The target was a DUF3055 family protein.

Target sequence: MMNTHAQEMIRESENKEIHLKMIEFNVRGNDVVATFLYEDLFEAEDVHLAPRPKDPMFLHVDDLEEITEALDEKGIAYHIRNDEFI

Starting minibinder sequence: SLFDEFDELGEILDEAAESGEPISKELKERFLRFYNRAMRIKEEIMNLGIELSRENRKRFIMMLSRLQWYRNVVKRLYKKGQQ

Folding the sequences together gives this model.
């Protein structure tokens, strides 16, 4: 039912080991890159116990409205940039 | 190649992060040289409007994201060895 990319993003926002600050969507043509920005990557006392941040997600622009609507419903912060190729 | 060197450094730093063992000054400096090289290449791609294949663009973006993580790993594990 819910977009699988949105499900992944919501799951990451609920991660108790690493605190998601926001998701940044960089739109270029039909391609979207979602990057996960965190508040305290090294809050853990030891590096080997710190969770690794989620890798960027590669999306299609047609999915963006459905994804952002899901994020809005969950109160997850995001920012959309409409960058040129560079 | 850039991606091959990244993969090699990544394996070393992944092991270090898992073990929590301090890293040498040599490894720190090697990582920083690679990091700076990657940032220069990113800047060049952006400034010159170089078009990467879709596959290489994804690999490069993935690498840049992981480099931010590795920079924090290096900073922390080197500092640990200074205590």
């Amino acid at each position: 039912m819910m977009n699988t990319h949105a499900q992944e993003m919501i799951r990451e926002s609920e991660n108790k080991e690493i605190h998601l600050k926001m998701i940044e969507f960089n739109v270029r043509g039909n391609d979207v890159v979602a990057t996960f920005l965190y508040e305290d990557l090294f809050e853990a006392e030891d590096v080997h116990l710190a969770p690794r941040p989620k890798d960027p997600m590669f999306l299609h622009v047609d999915d963006l409205e459905e994804i952002t609507e899901a994020l809005d419903e969950k109160g997850i912060a995001y920012h959309i940039r409409n960058d040129e190729f560079i | 190649s850039l991606f091959d060197e990244f993969d090699e450094l990544g394996e070393i730093l992944d092991e270090a992060a898992e073990s929590g063992e301090p890293i040498s000054k040599e490894l720190k400096e090697r990582f920083l040289r690679f990091y700076n090289r990657a940032m220069r290449i990113k800047e060049e791609i952006m400034n010159l409007g170089i078009e990467l294949s879709r596959e290489n663009r994804k690999r490069f973006i993935m690498m840049l994201s992981r480099l931010q993580w590795y920079r924090n790993v290096v900073k922390r594990l080197y500092k640990k060895g200074q205590q």

All structures and outcomes described here were computed from predicted binding interfaces, and none was measured.

## Design 1: R66Y

R66Y gave a worse predicted binder. On helix 3 of the binder, R66 had formed a salt bridge with target D55 while sitting near the like charge of target R52. Tyrosine lay against both and hydrogen bonded to D55, and binder R76 lost its hydrogen bond to the backbone of target F42. The charge pair was probably worth more than relief from the repulsion.

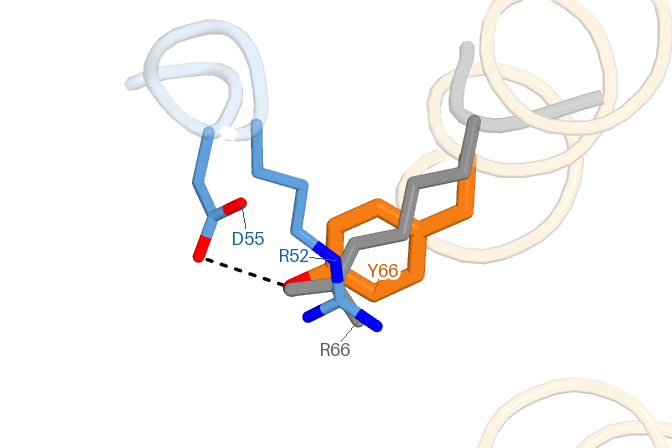
R66Y beside target R52 and D55, with the old side chain in gray, the new one in orange and target residues in blue. Dashes in these pictures mark polar contacts in a single prediction; the text counts only contacts that most of the models share.

## Design 2: K58M

When K58M was modeled, the stability of the complex was essentially unaffected. This helix 3 position rested against target F58 with either side chain. Lysine has a long hydrocarbon stem that can lie on an aromatic ring, so methionine may simply have offered a similar surface.

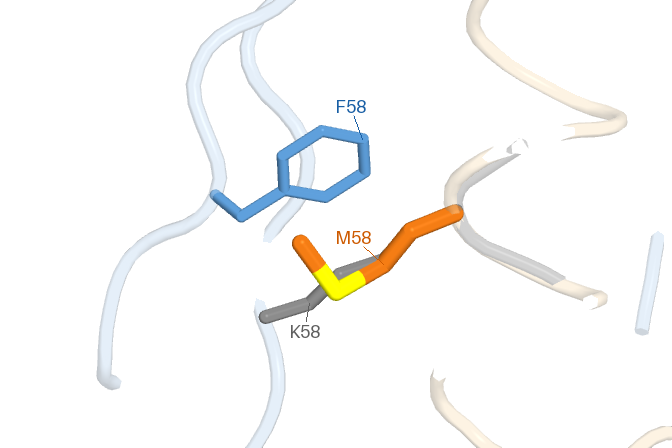
K58M beside target F58.

## Design 3: R66Q

Checked in silico, R66Q looked like a downgrade. Glutamine only grazed target R52 and D55, and the salt bridge to D55 was gone. A large neutral residue and a smaller one had now both fallen short, which suggested that the positive charge at binder position 66 mattered.

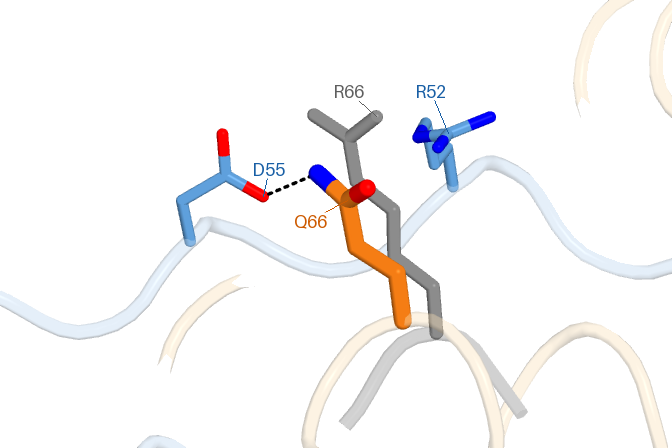
R66Q with target R52 and D55.

## Design 4: E18G

The predicted affinity of the E18G variant came out about even with the parent sequence. E18, on binder helix 1, had only brushed target H48, and glycine did the same. The glutamate side chain apparently contributed little there.

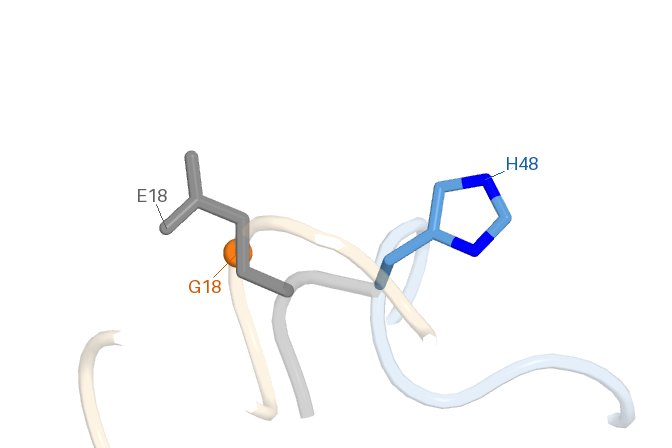
E18G near target H48.

## Design 5: W69Y

Under W69Y, predicted affinity for the target held steady. From helix 3, tryptophan had spread across target F42, A50, P51, R52 and P53, whereas tyrosine covered only R52 and P53. Aromatic rings stack well on arginine and proline, so the smaller ring may have preserved the most useful part of the contact.

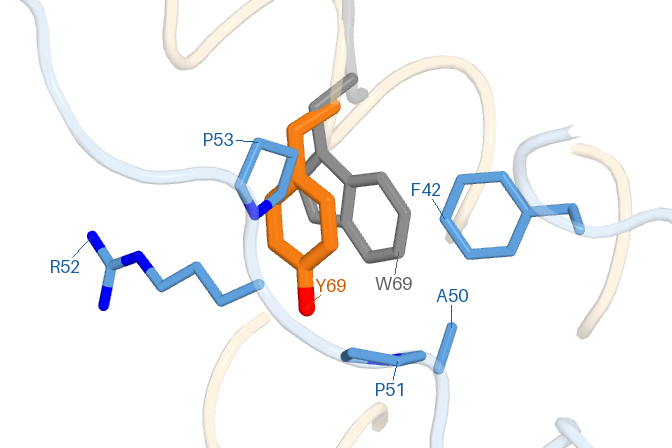
W69Y against target F42, A50, P51, R52 and P53.

## Design 6: R57W

R57W brought no real change in predicted binding. R57, on helix 3, had been close to another positive charge, target R28. Tryptophan settled against target R28, D31, V33, F58 and F85, but binder I61 lost its contact with target V33. That loss may have offset the broader packing.

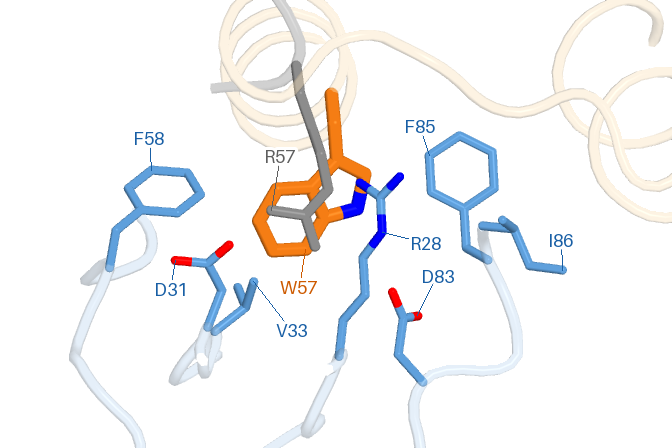
R57W among target R28, D31, V33, F58, D83, F85 and I86.

## Design 7: R54E

Modeling R54E left the complex about as stable as before. Reversing this helix 3 charge removed a salt bridge with target D31, and glutamate found no lasting partner. The bridge seemed dispensable, as can happen when water solvates both charges nearly as well as they satisfy each other.

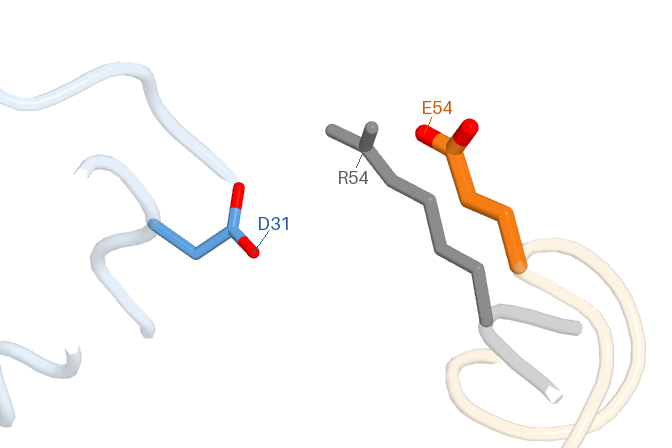
R54E near target D31.

## Design 8: N47W

In silico, N47W looked like a wash. Neither asparagine nor tryptophan held a contact with the target from this spot on binder helix 2, so the added ring presumably had nothing to bind. The starting design remained the parent sequence.

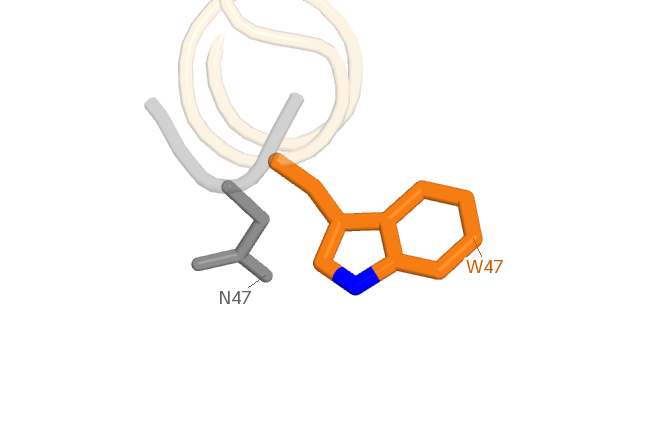
N47W, with no target residue close enough to be drawn.

## Design 9: A17S and R66E

With A17S and R66E together, predicted affinity came out behind the parent sequence. On helix 1, A17 had shared a backbone-to-backbone hydrogen bond with target H48, which serine merely skimmed. E66 put a negative charge beside target D55, turning attraction into repulsion, although binder E51 gained a salt bridge with target R28. The result fit the earlier losses at position 66, but the two substitutions could not be separated.

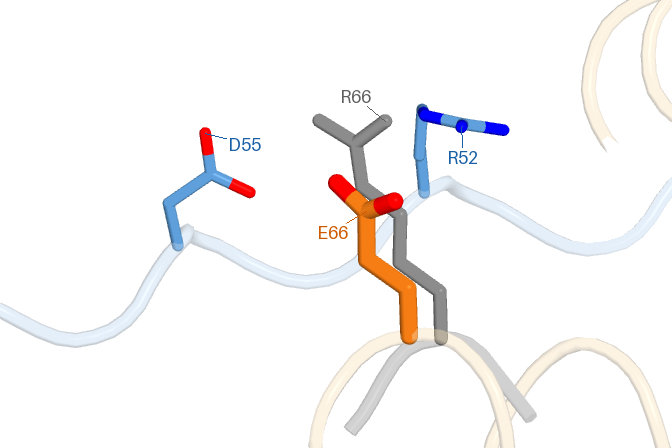
R66E with target R52 and D55.

## Design 10: G20T and F60L

Under G20T and F60L, predicted affinity went up. In a binder loop, G20 had lightly touched target H48, while threonine made no persistent contact. On helix 3, leucine packed against target I86 where F60 had had no regular partner. Elsewhere, binder E51 gained a salt bridge with target R28, and binder N72 and R76 stopped packing against target F42.

The nonpolar pairing of L60 with I86 was a plausible source of the gain, though neither substitution was tested alone. Both were carried into the new parent sequence.

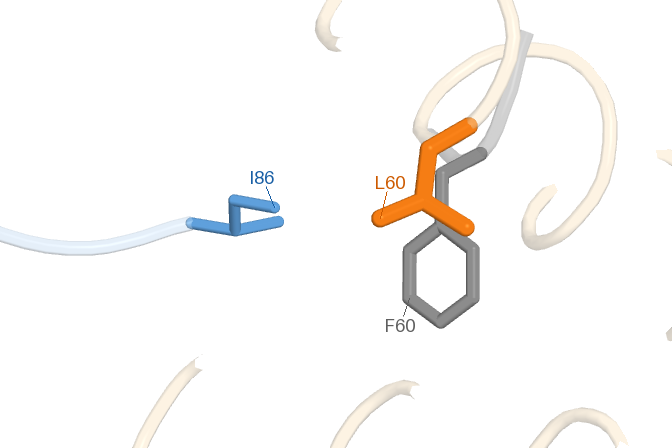
F60L beside target I86.

## Design 11: M62E

M62E made a far worse binder in the prediction. From helix 3, methionine had lain against target D55 and F58, and glutamate kept only F58. A carboxylate is costly to strip of water and would be repelled by a nearby aspartate, which probably made it a poor replacement for a flexible, nonpolar side chain.

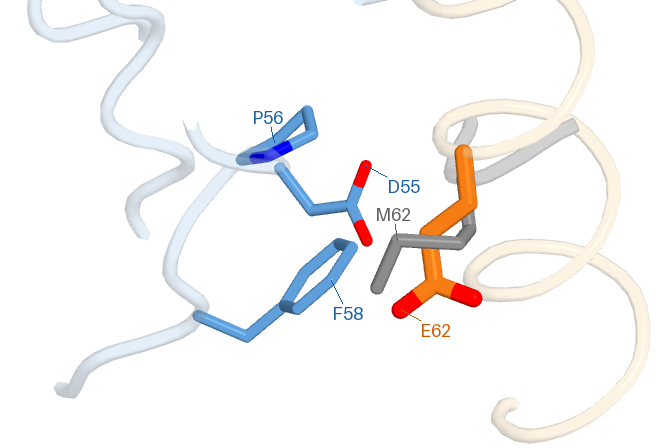
M62E with target D55, P56 and F58.

## Design 12: I61V

When I61V was modeled, the complex was destabilized. Isoleucine on helix 3 had covered a hydrophobic patch formed by target V33, P56 and F58. Valine kept P56 and picked up target I86, but let go of the strand residues V33 and F58. Being one carbon smaller, it likely could not span the patch.

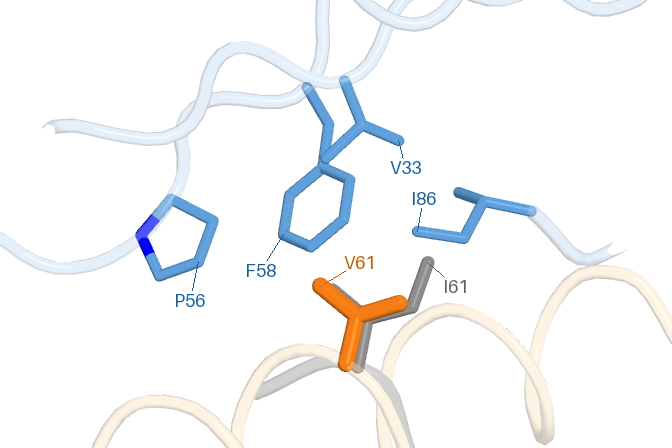
I61V among target V33, P56, F58 and I86.

## Design 13: R57W

Checked in silico on the updated parent sequence, R57W again looked like a wash. Tryptophan replaced the like-charge pairing at target R28 with packing against target R28, D31, V33 and F58. Binder R76 gained a hydrogen bond to the backbone of target H48, while binder E51 lost its salt bridge to R28. In both backgrounds, more contact failed to improve the prediction.

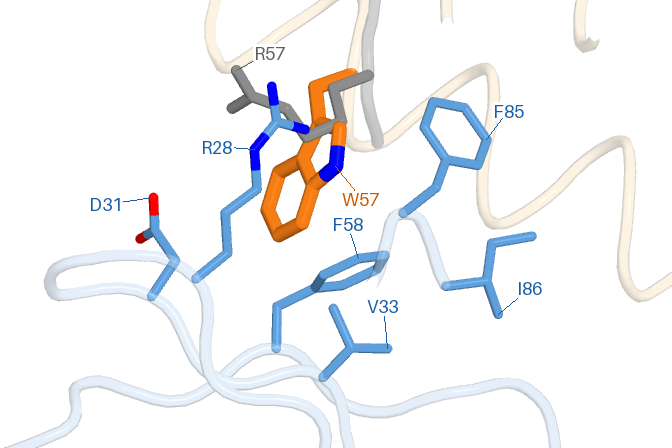
R57W among target R28, D31, V33, F58, F85 and I86.

## Design 14: E51D

The computed affinity of the E51D variant came out level with the parent sequence. In this binder loop, the shorter aspartate hardly reached target R28, and the salt bridge disappeared. Another formed between binder K79 and target E45, so either the two balanced or neither counted for much.

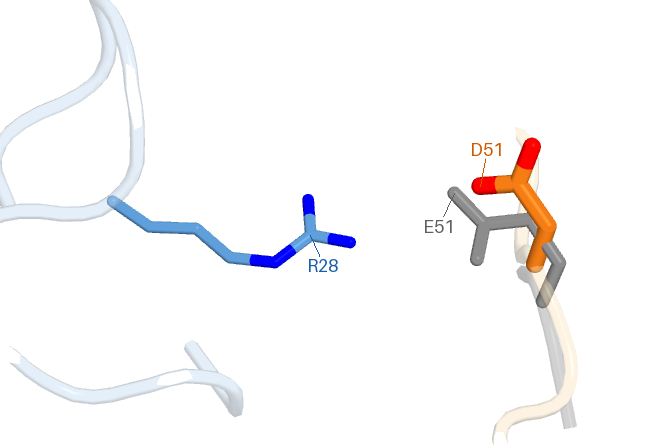
E51D near target R28.

## Design 15: D14Y

Under D14Y, predicted affinity went down. In the parent sequence, D14 on helix 1 formed a salt bridge with target R52, which tyrosine only grazed. Binder R57 gained a hydrogen bond to the backbone of target I86, and binder N72 met target F42, without making up the difference. An acid may be especially useful here because R52 also lay near the binder's positive R66.

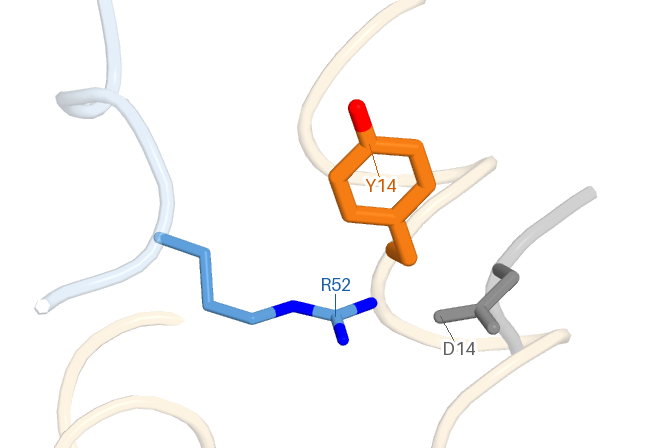
D14Y near target R52.

## Design 16: K58E

K58E yielded a better predicted binder and joined the parent sequence. Glutamate leaned on target F58 just as lysine had, and binder N72 gained a hydrogen bond to the backbone of target A50. Since methionine had made no difference in the earlier background, the negative charge or a small shift in the pose may have helped. The local contact alone did not explain the gain.

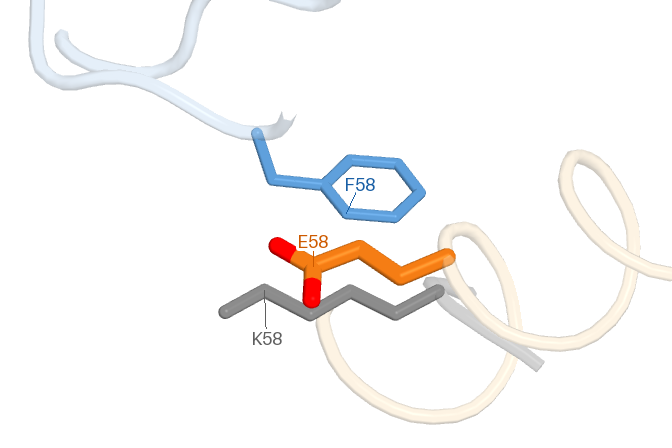
K58E beside target F58.

## Design 17: W69E

When W69E was modeled, the complex was severely destabilized. Tryptophan had rested on target F42, R52 and P53 and hydrogen bonded to the backbone of target A50. The variant could not be placed reliably on the target, so its contacts were unknown. Given that tyrosine had been tolerated, the likely problem was trading an aromatic face for a small, charged group.

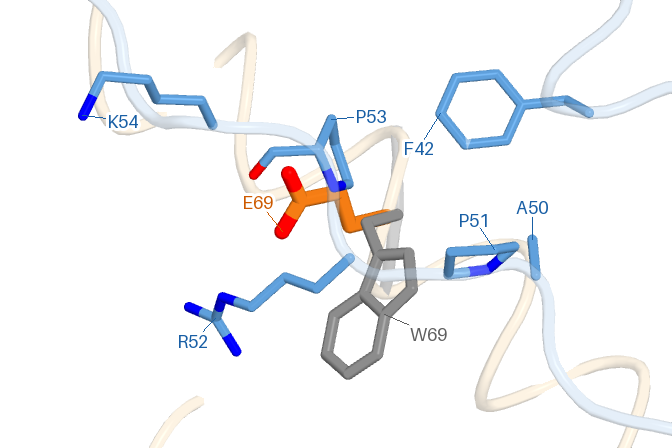
W69E laid onto the earlier design's pose, with target F42, A50, P51, R52, P53 and K54.

## Design 18: M46I and R57Q

Checked together in silico, M46I and R57Q looked like a major downgrade. Position 46 on helix 2 stayed against target F85, and Q57 also met F85 while shedding the repulsion with target R28. However, binder E51 lost its salt bridge to R28, binder R54 its packing with target D31, and binder N72 its hydrogen bond to the backbone of target A50. These scattered losses suggested a shifted fit, which could not be assigned to either substitution alone.

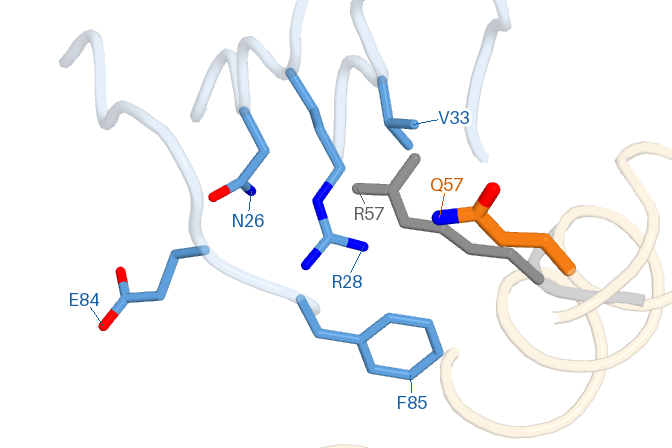
R57Q among target N26, R28, V33, E84 and F85.

## Design 19: R76V

The predicted affinity of the R76V variant came out ahead of the parent sequence, and the substitution was kept. Near the end of helix 3, arginine had hydrogen bonded to the backbone of target A44 and D46 and leaned on target L49. Valine gave up those bonds and nestled against target H48 and L49. A compact nonpolar group may have suited this loop better than a long, charged one that had to be immobilized and partly dehydrated.

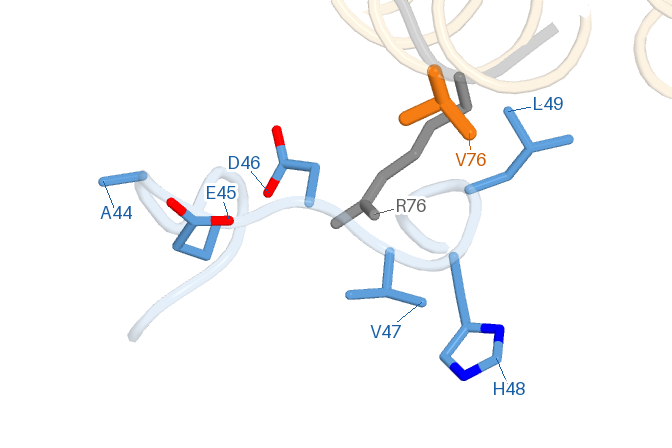
R76V beside target A44, E45, D46, V47, H48 and L49.

## What this target wants from a binder

The best design overall carried G20T, K58E, F60L and R76V. It was predicted to bind far better than the start, with a confidently modeled interface.

Final sequence: SLFDEFDELGEILDEAAESTEPISKELKERFLRFYNRAMRIKEEIMNLGIELSRENRERLIMMLSRLQWYRNVVKVLYKKGQQ

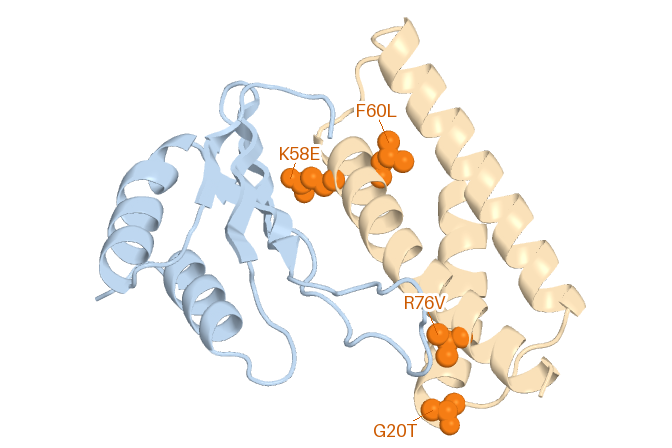
The whole final complex, with the target in pale blue, the binder in pale orange and side chains that differ from the start as orange spheres.

The predictions favored an interface carried by binder helix 3 with a nonpolar center: I61 across target V33, P56 and F58, M62 against target D55 and F58, and L60 on target I86, though L60 was only assessed alongside T20. Farther along, they favored tryptophan or tyrosine at binder position 69, over target R52 and P53, and valine at 76, which joined binder V73 and L77 around target L49.

Among the binder's charges, the predictions preferred arginine at 66 for target D55, aspartate at 14 for target R52 and, for less clear reasons, glutamate at 58. The salt bridges from binder E51 and R54 could each be given up, and extra bulk at 47 or 57 brought no benefit. The models argued against placing an acid at binder position 62 or 69, shortening I61, removing the charge from D14 or R66, and combining M46I with R57Q.